# A minibinder against a Demequina ECF sigma factor

The target is an RNA polymerase sigma-70 factor of the ECF subfamily from Demequina, or possibly one domain of it. Sigma factors direct bacterial RNA polymerase to promoters.

Target sequence: MTLGPAFDSVLTAARSGEEWAWTALYLDLAGPVRGYLAGRGSPEPEDEASETFLHVARGIGRFTGTERDFRAWVFSIAHRRMVDAHRRARVRPVAAAGSSDEVSASELAPSAEQQVLLRYGLEGARELLAGLSEDQRQILLLRVVGELSVRETAAVIGKSESAVKVAQHRAIQALRRAAQRQHSRPGGPV

Starting binder sequence: MSSEDAVAFLLLFLSGFAASLLQNPDWSDDEIDDEFERIARAAVRAIRALRDDDDDDFDDDDDDD

Folding the sequences together gives this model.
């Protein structure tokens, strides 16, 4: 969120039902929220983002705080939705709707060489993520995609700052190990 | 840029961070944390630049023409 000095006036206008103000809040955060939801494994990140912003709209009248607090609050709603979705998936296995997440390469319309590089990079990136726990993945997503501080991330997921730092450190070590495995593939040292 | 593209782009940046860790095995935990913060901010700027067609100029540069 980069409204800065305008944030308070935009927030007030959105509370009053001004569609331009709501649109400004939505357009600024919708991409990051969708990215977080997709990274958490949502089969329908667009729909879940819409549901997140419906909850924001319902609660915006009671919100108090800075622009940073607002960002964290929006991500806390998205986080809650993923917690509930993961609980439902564990009780009832969800069909593999995640196939929609794999359409992106055709949208880029790049050269054949670029298409190979994009697929190869995405495969490597997914492998790196496979070495992370769900807790580690959510923390990296909130820190990087959400642009949240350690303190804000801790508030979103309901853990202490030290727990977030420990999980972040463990995620970094897991990334290091995964990268070492990719580096030492067949064709290893002579 | 779709939400899948944003996540894929971020994952490619994190893959680059892992490569940096391999190239710098002697980094302390503090140096690793500093590099993580730096790459995280760079990834956010890159994502904003790809999706930015109007609003990026408001407060990041503190430019108030």
């Amino acid at each position: 969120m980069t409204l800065g000095p305008a944030f308070d006036s935009v927030l007030t206008a959105a509370r009053s039902g001004e569609e331009w103000a709501w649109t400004a809040l939505y357009l600024d955060l919708a991409g990051p929220v969708r990215g977080y939801l997709a990274g958490r494994g949502s089969p329908e990140p667009e729909d879940e983002a819409s549901e997140t912003f419906l909850h924001v709209a319902r609660g915006i009248g009671r919100f108090t705080g800075t622009e940073r607090d607002f960002r964290a609050w929006v991500f806390s709603i998205a986080h809650r939705r993923m917690v509930d979705a993961h609980r439902r998936a564990r009780v009832r296995p969800v069909a593999a709707a995640g196939s929609s997440d794999e359409v992106s390469a055709s949208e880029l319309a790049p050269s054949a060489e670029q298409q190979v590089l994009l697929r190869y990079g995405l495969e490597g990136a997914r492998e790196l993520l496979a070495g992370l726990s769900e807790d580690q993945r959510q923390i990296l997503l909130l820190r990087v995609v959400g642009e949240l501080s350690v303190r804000e991330t801790a508030a979103v997921i309901g853990k202490s700052e030290s727990a977030v730092k420990v999980a972040q450190h463990r995620a970094i070590q897991a990334l290091r190990r995964a990268a070492q495995r990719q580096h030492s593939r067949p064709g290893g040292p002579v | 840029m779709s939400s899948e593209d944003a996540v894929a782009f971020l994952l490619l940046f994190l893959s680059g961070f892992a490569a940096s860790l391999l190239q710098n095995p002697d980094w302390s935990d503090d140096e690793i944390d500093d590099e993580f913060e730096r790459i995280a901010r760079a990834a956010v700027r890159a994502i904003r630049a790809l999706r930015d067609d109007d609003d990026d100029d408001f407060d990041d540069d503190d430019d108030d023409d």

The site on the target is mostly helical. It includes a patch around Gly31 and Gly35, a stretch from Val116 to Leu132, another from Leu140 to Val150, and a helix face running from Gln168 to Ala179.

The binder has 65 residues and two helices, and at the outset it cannot be placed reliably on the target. Each variant is made from the best design so far, called the working design, and compared with it. All structures and binding effects here are computed, and would take experiments to confirm.

## The first helix and the acidic tail

The first variant combines E4Y, early in the binder's first helix, with D59W in its tail. Without a reliable pose, neither Glu4 nor Asp59 has an identifiable partner. Predicted binding is essentially unchanged, and the starting design stays. Trading these acids for aromatic rings leaves the placement unresolved.

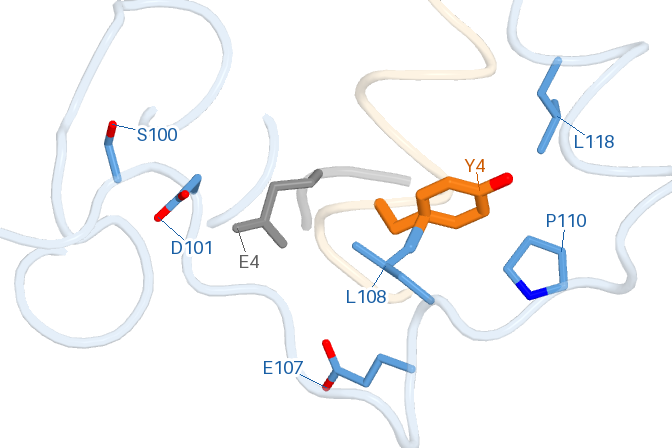
E4Y is shown with the old side chain in gray, the new one in orange and target residues in blue, including Glu107, Leu108 and Pro110. Throughout, dashed lines are the polar contacts of just the one model drawn; the description keeps to bonds found in a majority of the models.

L10F changes a first-helix leucine that likewise has no assignable contacts. The variant is predicted to bind more tightly and becomes the working design. The binder now takes a defined position, with Phe10 against the target's Leu140, Leu141 and Val145. A broad ring probably covers this hydrophobic surface more fully than leucine can.

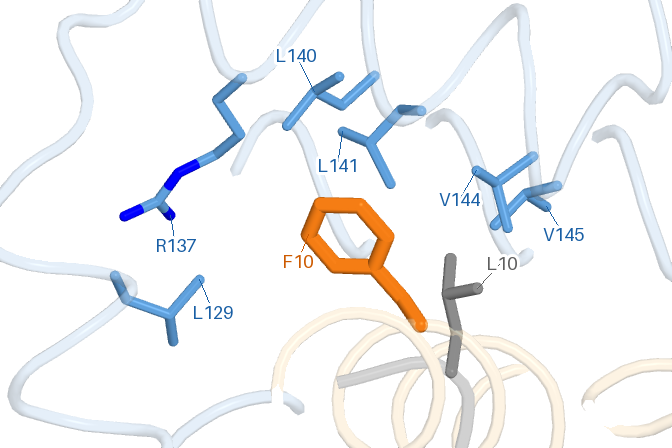
L10F is shown among target residues Leu129, Leu140, Leu141, Val144 and Val145.

## Where the two helices meet the target

The next variant pairs A6Y in the first helix with V44R in the second. Ala6 rests on the target's Gly35, while Val44 only grazes the target's Glu147. Together the changes are expected to enhance affinity, and both are kept.

Tyr6 spreads over target Gly31, Pro32 and Gly35, where the glycines leave backbone exposed for a flat ring to lie on. Arg44 settles against the oppositely charged Glu147, although it also approaches the target's positive Arg68. Other contacts shift, with binder Leu11 moving from target Leu117 to Arg126. Either change could account for the gain.

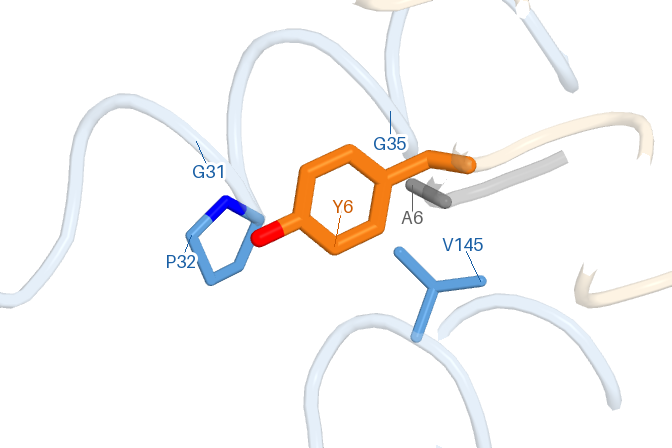
A6Y is shown beside the target's Gly31, Pro32, Gly35 and Val145.

F10I replaces the binder ring that now touches target Leu140, Leu141, Val144 and Val145. This is predicted to impair binding severely, so Phe10 stays. Of those partners, isoleucine reaches only Val145, and binder Leu12 loses target Leu122. Hydrophobic character alone seems insufficient here without the ring's reach.

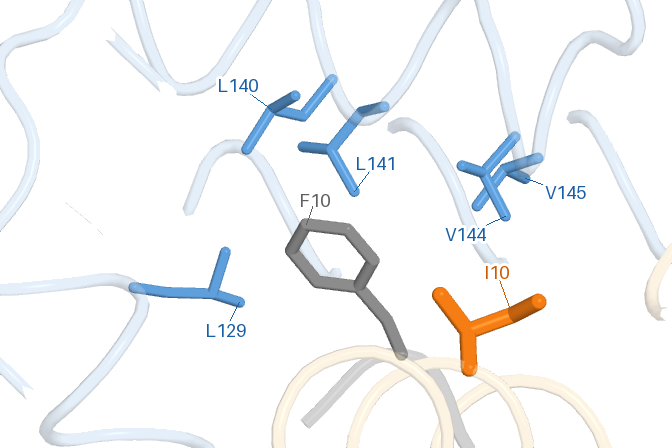
F10I is drawn with target Leu129, Leu140, Leu141, Val144 and Val145.

In the second helix, I32S changes a residue lying against the target's Ile172. Expected affinity hardly moves, and the working design keeps Ile32. Serine still touches Ile172, while some contacts elsewhere form and others break. This position appears not to depend on a large hydrophobic side chain.

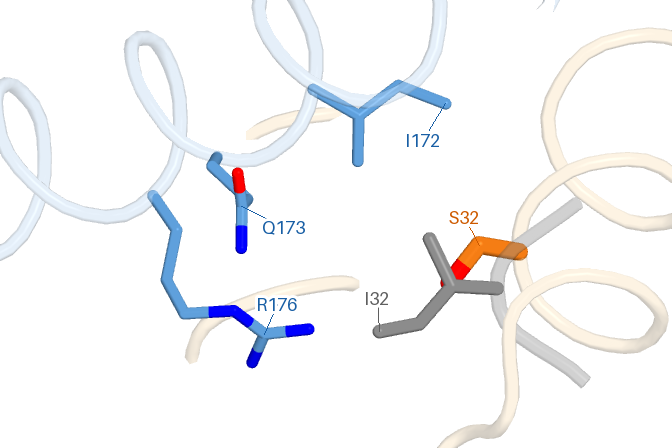
I32S is shown near the target's Ile172, Gln173 and Arg176.

V7M lengthens a first-helix side chain that sits on target Ala38. The change is predicted to improve binding and is carried forward. Met7 only brushes target Ala38 and Gly39, so its own contacts do not explain the result. Binder Leu14 gains target Leu175, which may mean that the flexible methionine lets the helix seat better.

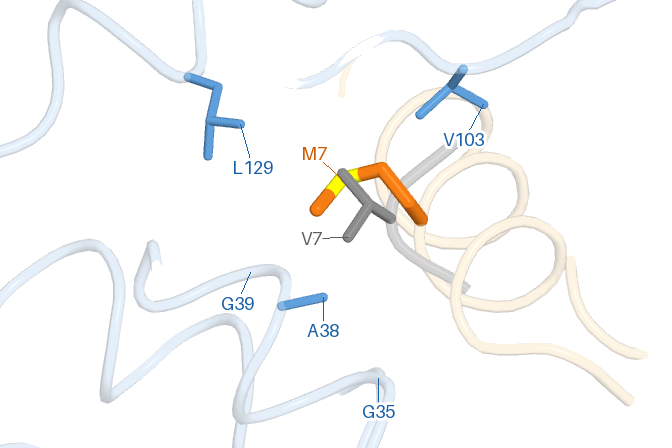
V7M is shown with target residues including Gly35, Ala38 and Gly39.

F10K and L11A change neighboring binder residues together. Phe10 contacts target Leu129, Leu140, Leu141, Val144 and Val145, and Leu11 meets target Ala125 and Arg126. The variant is predicted to bind far more weakly and is set aside. It can no longer be positioned with confidence. Burying lysine's charge among hydrophobic residues is probably costly, though trimming Leu11 may also contribute.

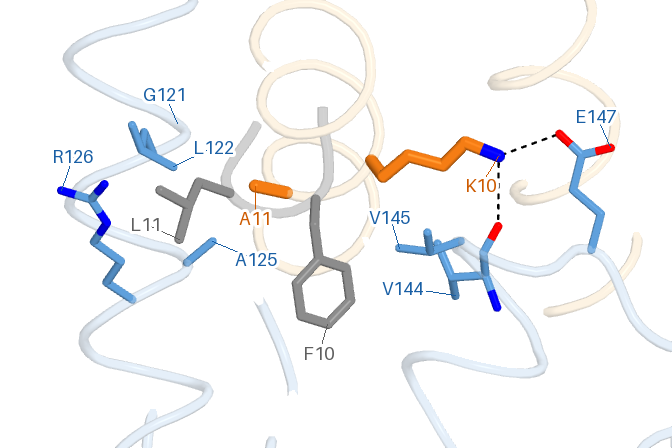
The F10K and L11A variant is shown with target residues including Ala125, Arg126, Val144 and Val145.

## The second helix and the connecting loop

F36L removes a second-helix ring that touches the target's Leu140, Arg143, Val144, Gln168 and Ile172. It is expected to enhance affinity, and Leu36 joins the working design. Leucine keeps only Arg143 and Val144, but binder Asp33 gains a salt bridge to Arg143 and a hydrogen bond to Gln168, and binder Phe9 reaches target Val145. The smaller side chain may make room for those polar pairings.

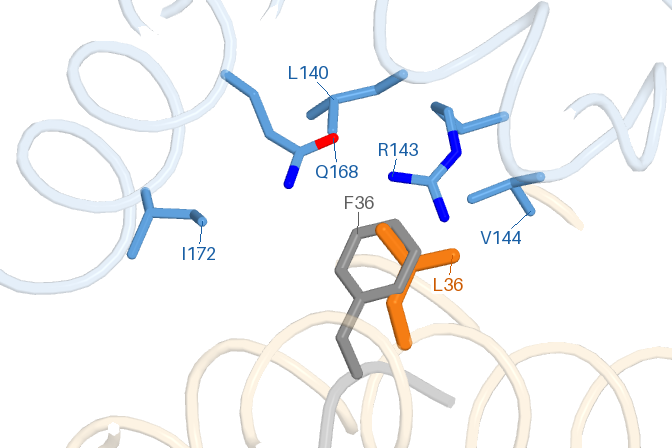
F36L is shown among target Leu140, Arg143, Val144, Gln168 and Ile172.

L36I swaps that leucine, seated on target Arg143 and Val144, for its isomer. No clear difference in binding is predicted, so Leu36 remains. Isoleucine makes only glancing contact with those residues and target Gln168, suggesting that snug packing here is not essential.

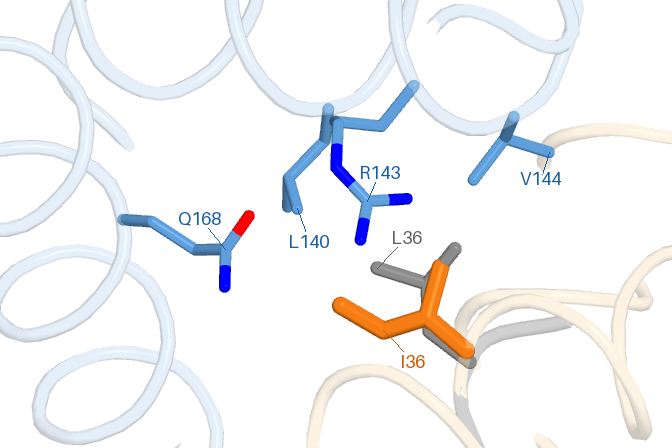
L36I is drawn with the target's Leu140, Arg143, Val144 and Gln168.

In the loop between the binder's helices, P25R replaces a proline that lightly touches target Arg176. The variant is predicted to bind about as well as the working design and is not adopted. Arg25 hydrogen-bonds to Arg176 through backbone, but binder Asp33 loses target Gln168 and binder Leu36 loses target Val144. These effects may cancel.

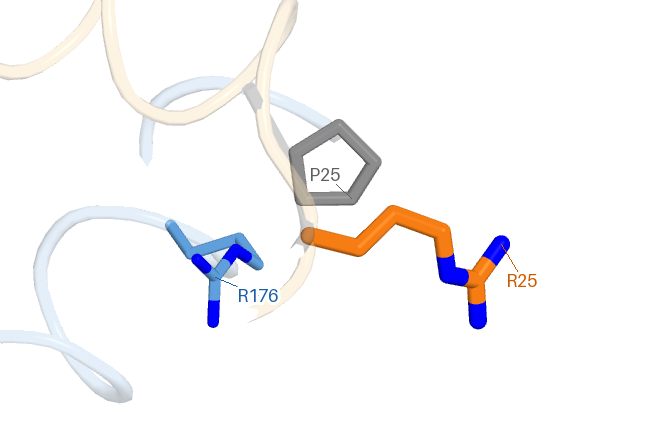
P25R is shown next to target Arg176.

## The target's glycine patch and the helix around Leu175

Y6F comes together with the loop change N24Y. Binder Tyr6 covers target Gly31, Pro32, Gly35 and Val145, while binder Asn24 skims target Arg176. The pair is expected to reduce affinity, and neither change is kept. Phe6 retains the same partners and Tyr24 remains marginal, so the contacts offer no clear explanation. The cost could lie in the missing hydroxyl or the altered loop.

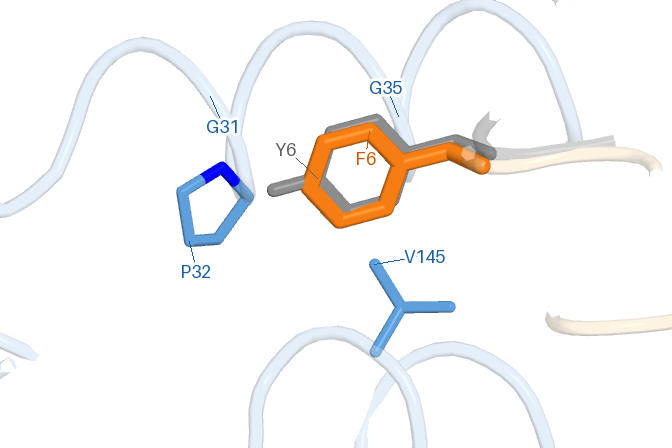
Y6F is shown against target Gly31, Pro32, Gly35 and Val145.

A18L enlarges a first-helix residue resting on the target's Leu128. It is predicted to impair binding greatly, and the working design is unchanged. Leu18 contacts target Leu175 and Ala179 instead, while binder Phe17 loses Leu175 and binder Met7 loses target Ala38. The branched side chain may compete with its neighbor and shift the helix.

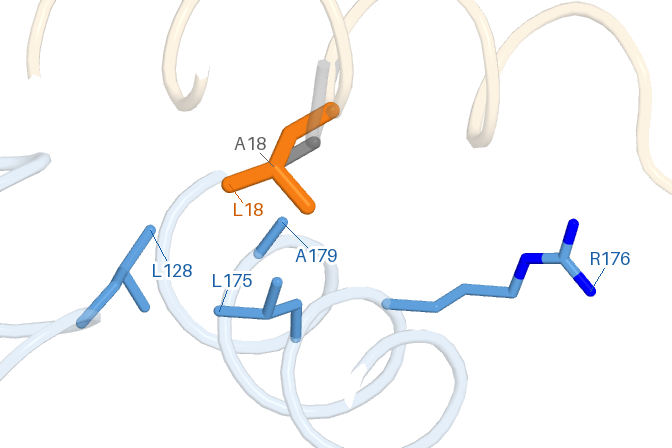
A18L is shown with the target's Leu128, Leu175, Arg176 and Ala179.

Another variant joins Y6H with L50R. Tyr6 lies across the target's glycine patch and Val145, whereas Leu50, in the binder's second helix, has no consistent partner. Much weaker binding is predicted, and both changes are dropped.

His6 hydrogen-bonds to the backbone of target Gly31 and still touches Gly35, but gives up Pro32 and Val145. Arg50 packs against and hydrogen-bonds to target Tyr120, while binder Leu36 loses target Arg143. The new hydrogen bonds apparently fail to repay the lost packing, although neither change can be blamed alone.

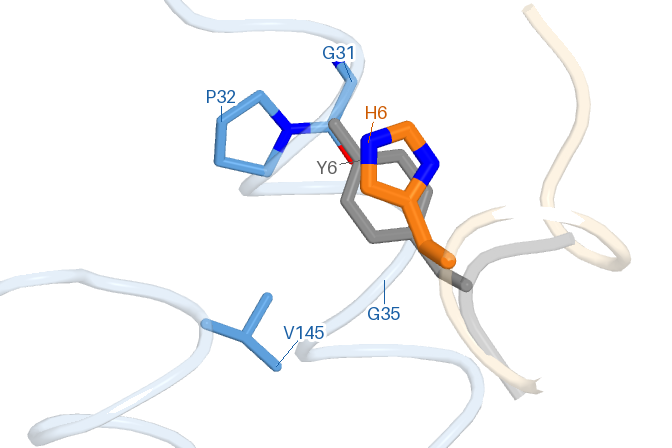
Y6H is drawn beside target Gly31, Pro32, Gly35 and Val145.

Y6P changes only the tyrosine, with its contacts to target Gly31, Pro32, Gly35 and Val145. This is expected to reduce affinity sharply, so Tyr6 is retained. Proline touches just the glycines. It covers less surface and, lacking a backbone amide hydrogen, may also disturb the first helix.

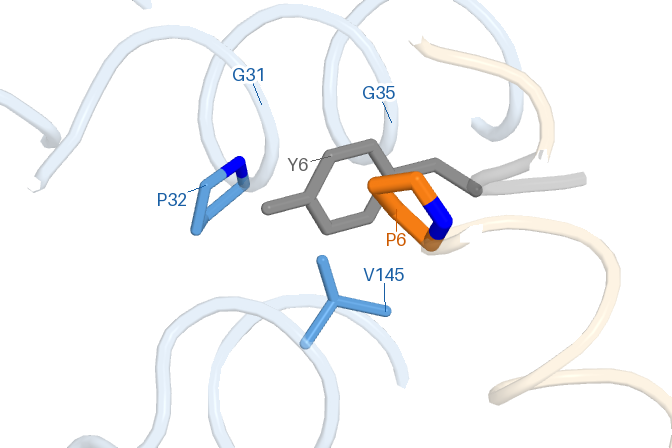
Y6P is shown at the target's Gly31, Pro32, Gly35 and Val145.

A18H is combined with D53R. Binder Ala18 sits on target Leu128, and Asp53 in the second helix makes no lasting target contact. This variant is predicted to bind more tightly, and both changes enter the working design.

His18 keeps Leu128, adds target Ala179 and hydrogen-bonds to the backbone of target Leu175. Binder Ala40 also gains target Val144. A flat, polar ring may fit where leucine does not. Arg53 has no stable partner, but it makes a very acidic binder less negative, so the gain cannot be assigned to histidine alone.

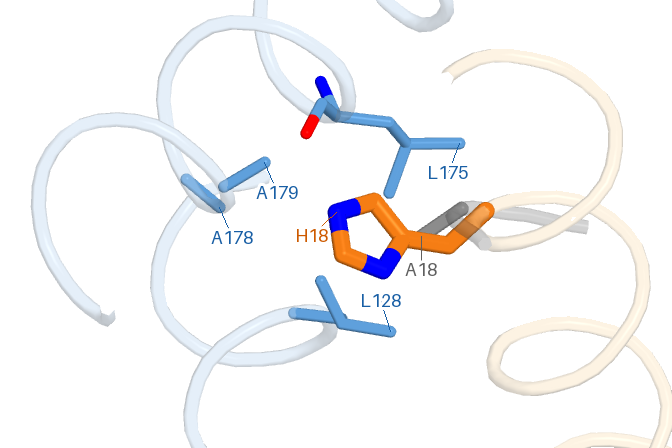
A18H is shown among target Leu128, Leu175, Ala178 and Ala179.

P25D puts an acid in the binder's loop, where proline just reaches target Arg176. The change is predicted to impair binding substantially, and Pro25 stays. Asp25 forms a backbone hydrogen bond with Arg176, as arginine does at this position without penalty, so the contacts leave the loss unexplained.

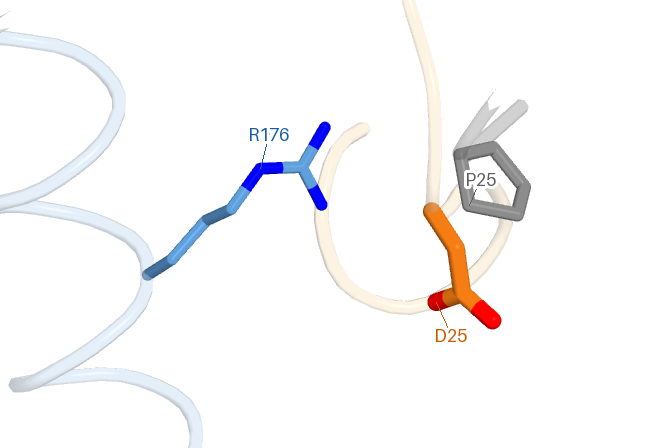
P25D is shown beside the target's Arg176.

## The whole interface

The best design overall carries A6Y, V7M, L10F, A18H, F36L, V44R and D53R. It is predicted to bind far more tightly than the starting design, through a confidently modelled interface.

Final binder sequence: MSSEDYMAFFLLFLSGFHASLLQNPDWSDDEIDDELERIARAARRAIRALRDRDDDDFDDDDDDD

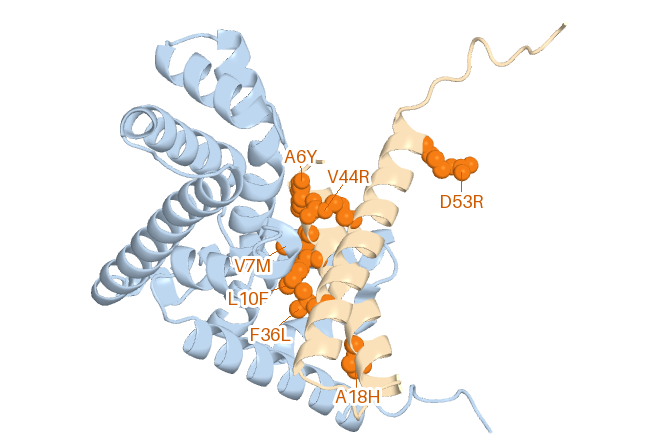
The final complex is shown with the target in pale blue, the binder in pale orange and the side chains that differ from the start as orange spheres.

The predictions favor a binder whose first helix presents a long hydrophobic face. Position 10 suits a large aromatic ring, set against target Leu129, Leu140, Leu141, Val144 and Val145. Binder Leu11, Leu14, Phe17 and Leu21 extend that face, though none is changed on its own. Tyrosine is the preferred residue tried at position 6, over the glycine patch, and methionine is favored at 7, where it ends up against target Val116. Histidine at 18, tested only alongside Arg53, combines packing with a hydrogen bond to the target's backbone.

On the second helix, the predictions favor a medium aliphatic side chain at 36 with charged residues nearby. Binder Asp33 and Glu37 pair with target Arg143, and binder Arg44 pairs with target Glu147. Position 32 tolerates serine.

The changes to avoid, by these predictions, are isoleucine at 10, proline at 6, leucine at 18 and aspartate at 25. Lysine at 10 and histidine or phenylalanine at 6 are also suspect, though each is seen only with a second change. Across these variants, preserving the first helix's packing appears to matter more than adding isolated hydrogen bonds.